The target is a PASTA domain-containing protein from Actinomycetes.

Target sequence: MTSQAGGSTQLHSNDPATKVGAFYLDALAEQGWTTTSKYQGQHSTNVVAKRGREGVTVQVSPSGSGSSISVTTYPVP

Starting antibody Fv, numbered sequentially along each chain: VH: DVQLQESGPSLVKPSQTLSLTCSVTGDTIKNGYYSWIRKFPGNRLEYMGFVNPNGEVIYNPSLKSRISITRDTSKNQYYLDLNSVTTEDTATYYCANRLGLYWGQGTLVTVSA VL: DIVLTQSPATLSVTPGNSVSLSCRASQSVELDLHWYQQKSHESPRLLIKYASVLVSGIPSRFSGSGSGTDFTLSINSVETEDFGMYFCQQRDNSRYTFGGGTKLEIK

The predicted pose of the binder on its target:
Amino acid sequence: MTSQAGGSTQLHSNDPATKVGAFYLDALAEQGWTTTSKYQGQHSTNVVAKRGREGVTVQVSPSGSGSSISVTTYPVP
Amino acid sequence: DVQLQESGPSLVKPSQTLSLTCSVTGDTIKNGYYSWIRKFPGNRLEYMGFVNPNGEVIYNPSLKSRISITRDTSKNQYYLDLNSVTTEDTATYYCANRLGLYWGQGTLVTVSA
Amino acid sequence: DIVLTQSPATLSVTPGNSVSLSCRASQSVELDLHWYQQKSHESPRLLIKYASVLVSGIPSRFSGSGSGTDFTLSINSVETEDFGMYFCQQRDNSRYTFGGGTKLEIK
């Protein structure tokens, strides 16, 4: 039985999306997440990962001269 | 900064257990993934396994019946035990973080009668 | 296991010239492909992560490209310090494997 719905956080970076995307892929791996789906293009990165019964999705998109990051967590089966 | 150092015997007899220690400074092993990799004569690298922050271990399946990776977070050390070694286990053994950014210097372990 | 096939096995080059090293995966690894250099008597050194992201402190003459199954490490204007072994590594599905390596040597 899941006891908590997920959460969402919006962040910004002055770095381009490819660099920010690589940072999050490494940070998730360092925190024990297993990437289950990813896309990394010139202008955006989307990462879906799980750790046990937790899920996370990270979306990196252009924002001005830098990047916008959305981090969403949720339970998984 | 982050430093890893392997220690243990350089010579092990066939059928014994190869045991190595990796000492980590500059980082707390509870916070990341830490791994063992070996390099055989002839320059072939083999990933042996890693321990995650929760203490869970993922092993290379080819070694799964013989390998154990453990850690002691109070000493900031993690360990490799490889049972029932043969001369084919002769290699240079490295500890490294999972991301591959920090490696120990490597220690040659020879398995010989 | 995902098999990584590196070619050529040996690449002879005169310093100042440029080279490309190939790594091919037996199935798609998307961008989860990484390149290491290992010189004699040294530990591996990570050069490129996620196919194309240069690691901090690595000279800009190194670059990486590719996705899926076909990957390339390029060295623009090889320097004498660049000779040694080069390995690709994939990290997909926690079943990490290395390629067999390419030896870069002086011509």

All structures and binding outcomes here come from computation rather than measurement.

## Mutant 1

Problem: What do heavy Pro53Arg, heavy Leu99Phe and light Tyr50Arg do to the starting design?

Solution: They are predicted to impair binding greatly and are dropped. Originally, heavy Pro53 meets target Gly32, heavy Leu99 meets target Asp26 and Glu30, and light Tyr50 covers target Ala22 and Leu25 while hydrogen-bonding to Asp26. The mutant cannot be placed reliably, so disrupted packing is only an inference.

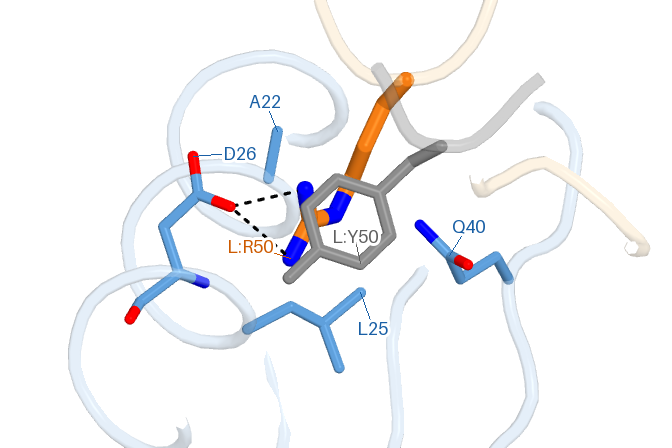
Light Tyr50Arg, old side chain gray and new orange, with target Ala22, Leu25 and Asp26 in blue. Throughout, dashed lines are the polar contacts of just the one model drawn; the description keeps to bonds found in a majority of the models.

## Mutant 2

Problem: How do light Glu30Asp, Leu31Thr and Asp32Gln fare?

Solution: They are computed to be very unfavorable and are discarded. The new contacts are uncertain, but neutral glutamine cannot reproduce light Asp32's salt bridge to target Lys38, and threonine offers target Gln40 less packing surface than leucine.

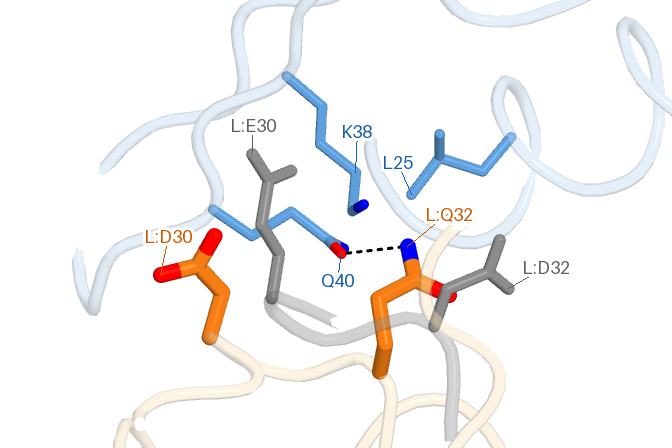
Light Asp32Gln and Glu30Asp with target Leu25, Lys38 and Gln40.

## Mutant 3

Problem: What follows from light Val29Ile, Glu30Asp and Val55Met?

Solution: They are predicted to impair binding, so the start stays. Light Glu30 only grazes target Lys38, and neither valine makes a lasting contact. With no dependable mutant structure, the contacts leave this unexplained.

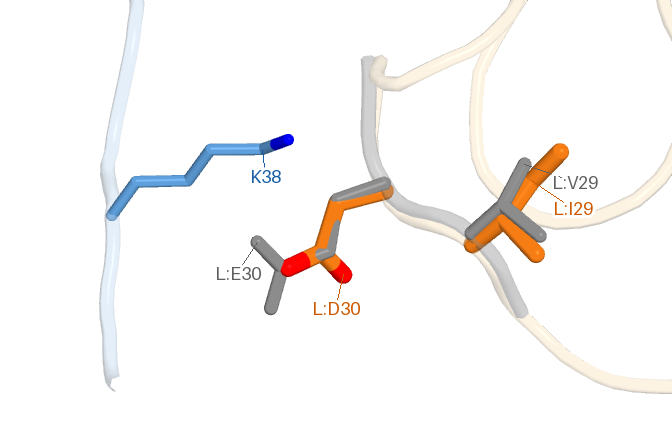
Light Glu30Asp and Val29Ile overlaid on the earlier pose, with target Lys38.

## Mutant 4

Problem: What about heavy Arg98Asp with light Leu31His and Ser94Ala?

Solution: The set is computed to be strongly unfavorable and is dropped. Beforehand, heavy Arg98 brushes target Ala29, light Leu31 rests on target Gln40, and light Ser94 lacks a stable contact. The new arrangement is unclear, though aspartate may suit the acidic target helix poorly.

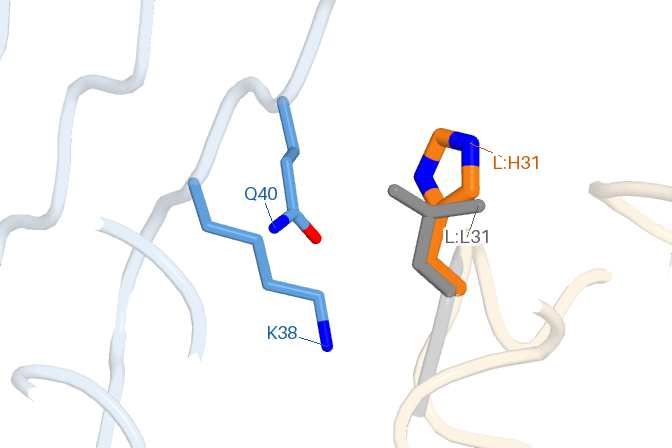
Light Leu31His overlaid on the earlier pose, with target Lys38 and Gln40.

## Mutant 5

Problem: How does heavy Arg98Glu combine with light Glu30Leu and Leu31Ile?

Solution: The combination is predicted to impair binding severely and is discarded. No reliable placement emerges. Acid near the target helix may again contribute, as may reshaping the leucine that lies against target Gln40.

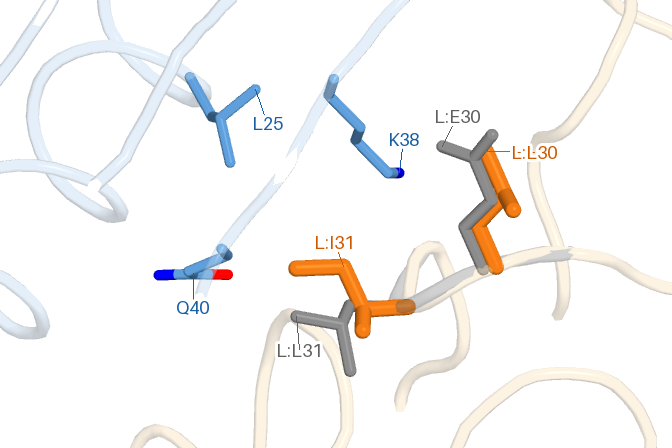
Light Leu31Ile and Glu30Leu with target Leu25, Lys38 and Gln40.

## Mutant 6

Problem: What happens with heavy Tyr33Ser plus light Glu30Asp and Asp92Trp?

Solution: They are predicted to improve binding, giving a new running best. Where heavy Tyr33 leaned on target Ala29, the small serine hydrogen-bonds to the backbone of target Ala29 and Glu30. Light Asp30 trades a faint touch on target Lys38 for packing and a hydrogen bond to target Gln40's backbone. Light Trp92 lays its broad ring against target Lys38, where aspartate had no lasting contact. Any of these could contribute.

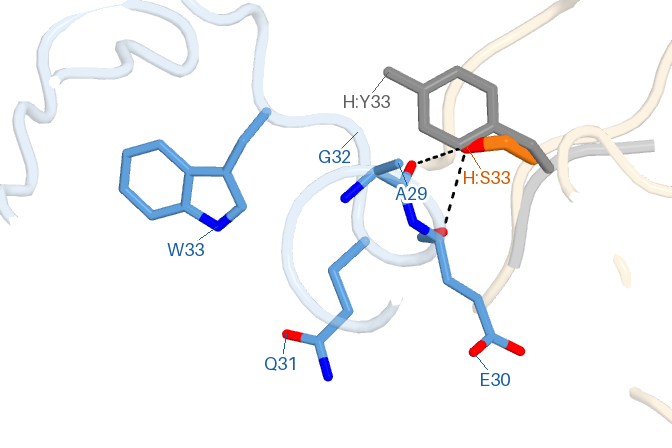
Heavy Tyr33Ser with target Ala29, Glu30 and Gly32.

## Mutant 7

Problem: What do heavy Gly32Lys and light Val29Ile do?

Solution: The pair is computed to be favorable and is carried forward. Glycine scarcely reached target Glu30, whereas lysine lies against it and forms a salt bridge, a plausible source of the gain. Light position 29 skims target Gln40 both before and after.

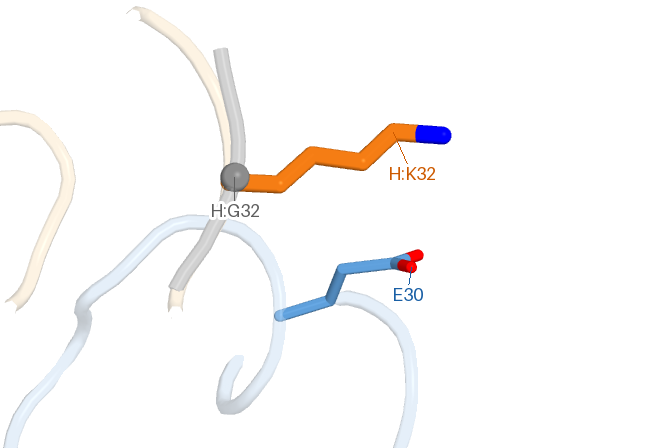
Heavy Gly32Lys with target Glu30.

## Mutant 8

Problem: How do heavy Ser33Tyr and light Tyr50Lys compare with the running best?

Solution: They are predicted to impair binding sharply and are dropped. The mutant's position is uncertain, but tyrosine probably forfeits serine's bonds to the target backbone. Lysine, though it could pair with target Asp26, has no ring to cover the helix.

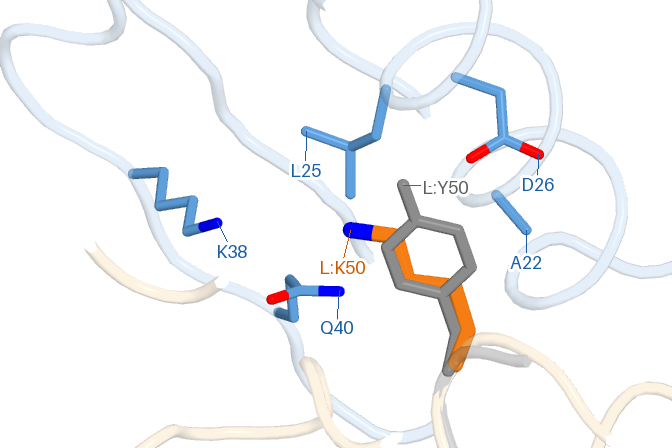
Light Tyr50Lys overlaid on the earlier pose, with target Ala22, Leu25 and Asp26.

## Mutant 9

Problem: What comes of light Asp30Glu and Tyr50Asp?

Solution: They are computed to be highly unfavorable, and the running best stands. No trustworthy pose results. Longer glutamate may misalign the bond to target Gln40's backbone, while aspartate may sacrifice ring packing and repel target Asp26.

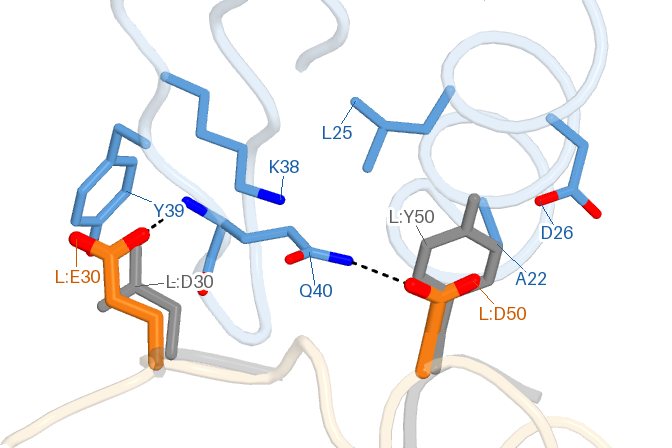
Light Tyr50Asp and Asp30Glu with target Leu25, Asp26 and Gln40.

## Mutant 10

Problem: What is the effect of heavy Asn52Thr and Asn54Gln?

Solution: They are predicted to improve binding, and both are kept. Threonine preserves the packing against target Gly32. Heavy Asn54 had no stable partner, but glutamine, one carbon longer, hydrogen-bonds to target Gln31's backbone and meets target Arg51. That added reach may explain the gain.

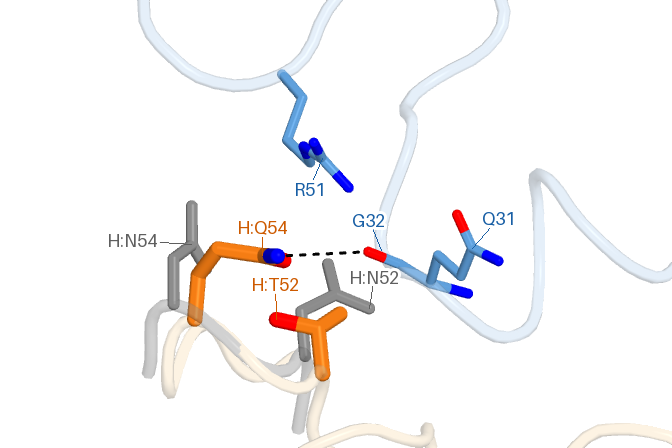
Heavy Asn54Gln and Asn52Thr with target Gln31, Gly32 and Arg51.

## Mutant 11

Problem: How do heavy Thr52Ile and light Tyr50Gln fare?

Solution: Computed to be very unfavorable, they are discarded. Glutamine retains target Ala22 and bonds to Gln40, but gives up Leu25 and Asp26. Isoleucine still meets target Gly32, while heavy Ser33 loses some contact with target Glu30. A looser hold on the helix is the likely cost.

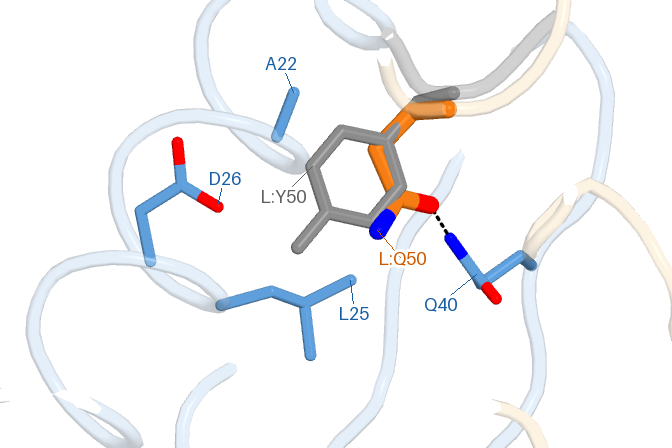
Light Tyr50Gln with target Ala22, Leu25, Asp26 and Gln40.

## Mutant 12

Problem: What about heavy Ser33Tyr and Pro53Glu with light Asp32Asn?

Solution: They are predicted to impair binding greatly and are dropped. Tyrosine rests on target Glu30 and Gly32 without serine's backbone bonds, and glutamate loses proline's contact with target Gln31. Asparagine exchanges a salt bridge for hydrogen bonds to target Lys38 and Gln40. Heavy Lys32, Thr52 and Gln54 also lose contacts, suggesting that the heavy loops shift.

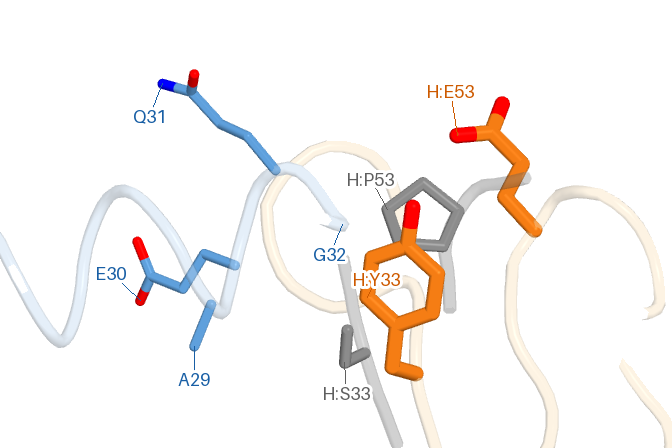
Heavy Ser33Tyr and Pro53Glu with target Glu30, Gln31 and Gly32.

## Mutant 13

Problem: What follows from heavy Ser33Gln, heavy Leu99Val and light Tyr50Gln?

Solution: The set is computed to be strongly unfavorable and is not kept. Valine preserves leucine's contacts, but heavy Gln33 swaps backbone bonds for packing against target Gly32, and light Gln50 again releases target Leu25 and Asp26. New backbone bonds elsewhere apparently cannot compensate.

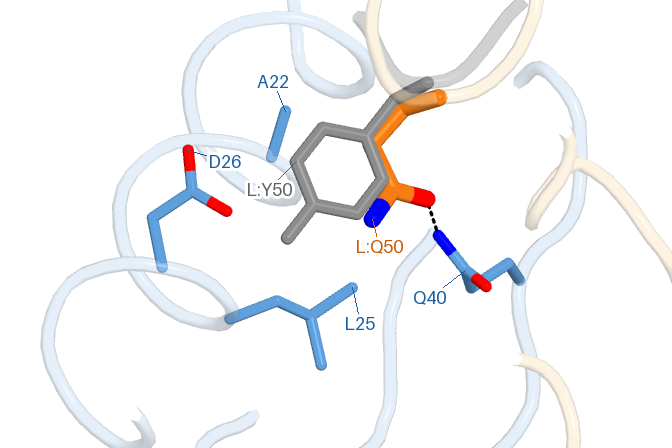
Light Tyr50Gln with target Ala22, Leu25, Asp26 and Gln40.

## Mutant 14

Problem: How does heavy Leu99Gly combine with light Asp32Gly and Tyr50Arg?

Solution: Together they are predicted to impair binding severely, leaving the running best in place. The complex is unresolved, but glycines can supply neither leucine's helix packing nor aspartate's salt bridge to target Lys38. Losing the tyrosine ring probably adds to the cost.

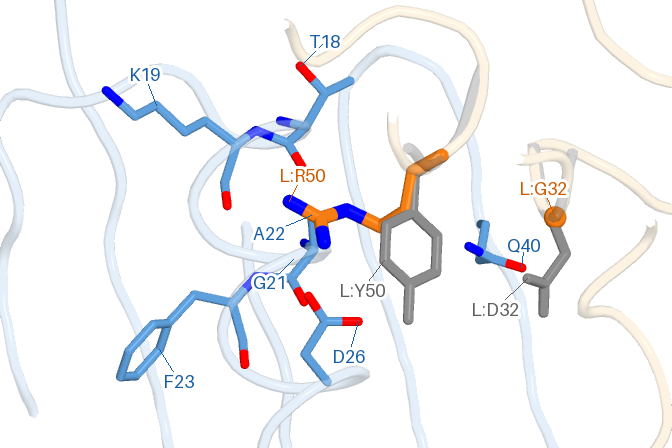
Light Tyr50Arg and Asp32Gly overlaid on the earlier pose, with target Ala22, Asp26 and Gln40.

## Mutant 15

Problem: What do heavy Asn31Tyr, Lys32Pro and Glu56Asn do?

Solution: They are computed to be roughly neutral and are not adopted. Proline lies against target Glu30 as lisine's replacement, and the other two positions remain marginal. Heavy Ser33 loses its bonds to the target backbone, so the contacts do not explain the unchanged outcome, and those bonds may be dispensable here.

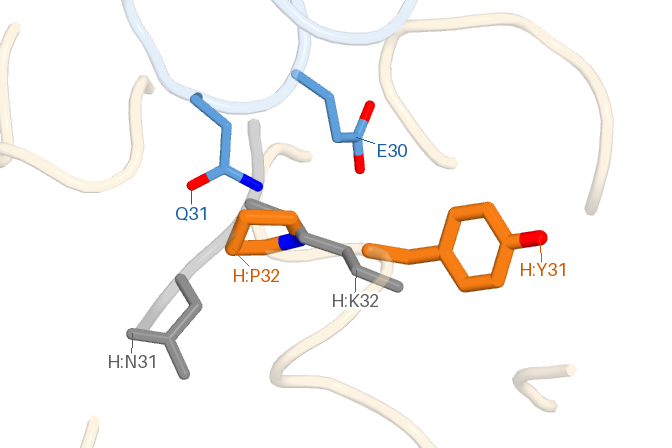
Heavy Lys32Pro and Asn31Tyr with target Glu30 and Gln31.

## Mutant 16

Problem: What comes of light Asp30Tyr and Arg91Asn?

Solution: They are predicted to impair binding sharply and are discarded. Bulky tyrosine only grazes target Gln40, losing aspartate's packing and backbone bond. Asparagine removes a positive charge that lightly touched target Asp26. Either loss could matter.

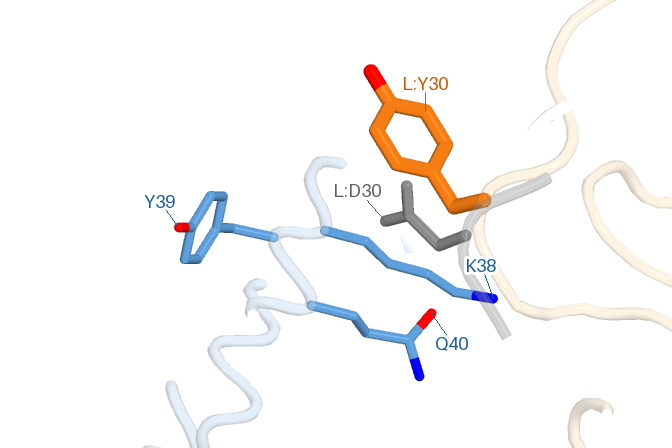
Light Asp30Tyr with target Lys38, Tyr39 and Gln40.

## Mutant 17

Problem: How do heavy Arg98Ser and light Val53Ile fare?

Solution: Predicted binding is about unchanged, and the running best stays. Serine loses arginine's packing and backbone bond at target Ala29. Isoleucine skims target Thr18, Lys19 and Ala22, whereas valine sat against Lys19. A new bond from light Arg91's backbone to target Lys38 may offset the losses.

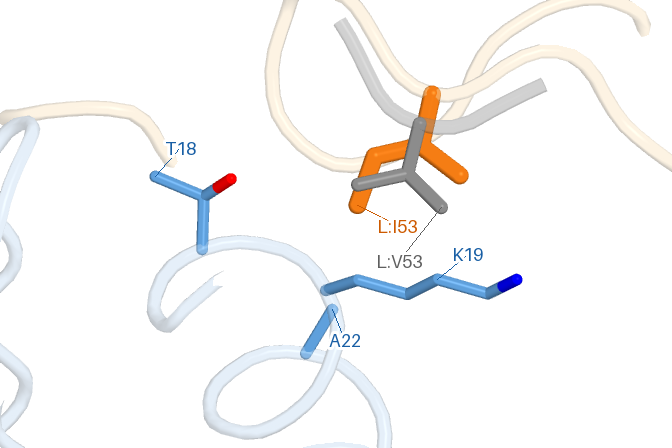
Light Val53Ile with target Thr18, Lys19 and Ala22.

## Mutant 18

Problem: What happens with heavy Ile58Tyr, heavy Gly100Leu and light Val53Ile?

Solution: They are computed to be favorable and are kept. Neither heavy position steadily contacts the target before or after, and light Ile53 again only skims the helix. Light Tyr50 gains target Gln40 and light Arg91's backbone bonds to target Lys38, while heavy Lys32 and light Leu31 lose some packing. The benefit may be indirect.

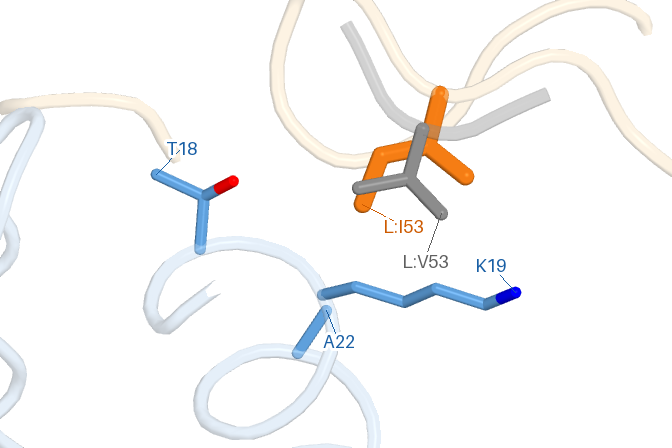
Light Val53Ile with target Thr18, Lys19 and Ala22.

## What the target wants

Mutant 18 is the overall best, predicted to bind far better than the start. It carries heavy Gly32Lys, Tyr33Ser, Asn52Thr, Asn54Gln, Ile58Tyr and Gly100Leu, with light Val29Ile, Glu30Asp, Val53Ile and Asp92Trp.

Final sequence: VH: DVQLQESGPSLVKPSQTLSLTCSVTGDTIKNKSYSWIRKFPGNRLEYMGFVTPQGEVYYNPSLKSRISITRDTSKNQYYLDLNSVTTEDTATYYCANRLLLYWGQGTLVTVSA VL: DIVLTQSPATLSVTPGNSVSLSCRASQSIDLDLHWYQQKSHESPRLLIKYASILVSGIPSRFSGSGSGTDFTLSINSVETEDFGMYFCQQRWNSRYTFGGGTKLEIK

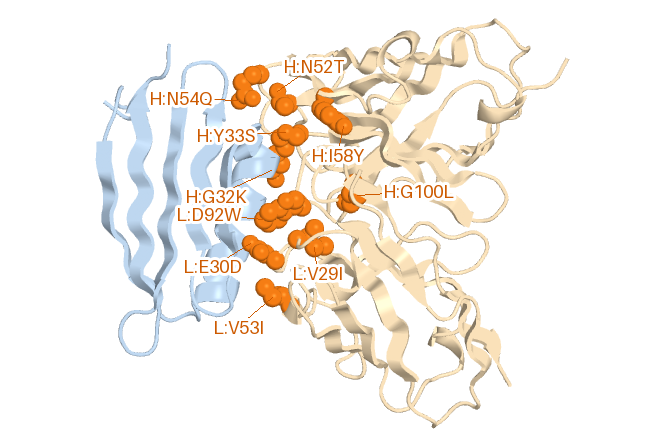
The final complex, target pale blue and binder pale orange, with side chains that differ from the start as orange spheres.

The final interface is modelled with confidence, but substitutions always come in groups, so individual preferences are inferred. Along the target helix, the predictions favor aromatic light Tyr50 over target Ala22, Leu25 and Asp26, positive light Lys49 and Arg91 paired with target Asp26, and hydrophobic heavy Leu99 against target Asp26 and Glu30.

At the helix end, they favor small, polar heavy Ser33 beside the target backbone, compact heavy Thr52 and Pro53 against target Gly32 and Gln31, and heavy Gln54 reaching target Gln31 and Arg51. Along the strand, they favor acidic light Asp32 and aromatic light Trp92 at target Lys38, with short, polar light Asp30 and nonpolar light Leu31 at target Gln40.

The predictions argue against replacing light Tyr50 or Leu31, neutralizing light Asp32, adding bulk at heavy 33 or light 30, and placing an acid at heavy 98.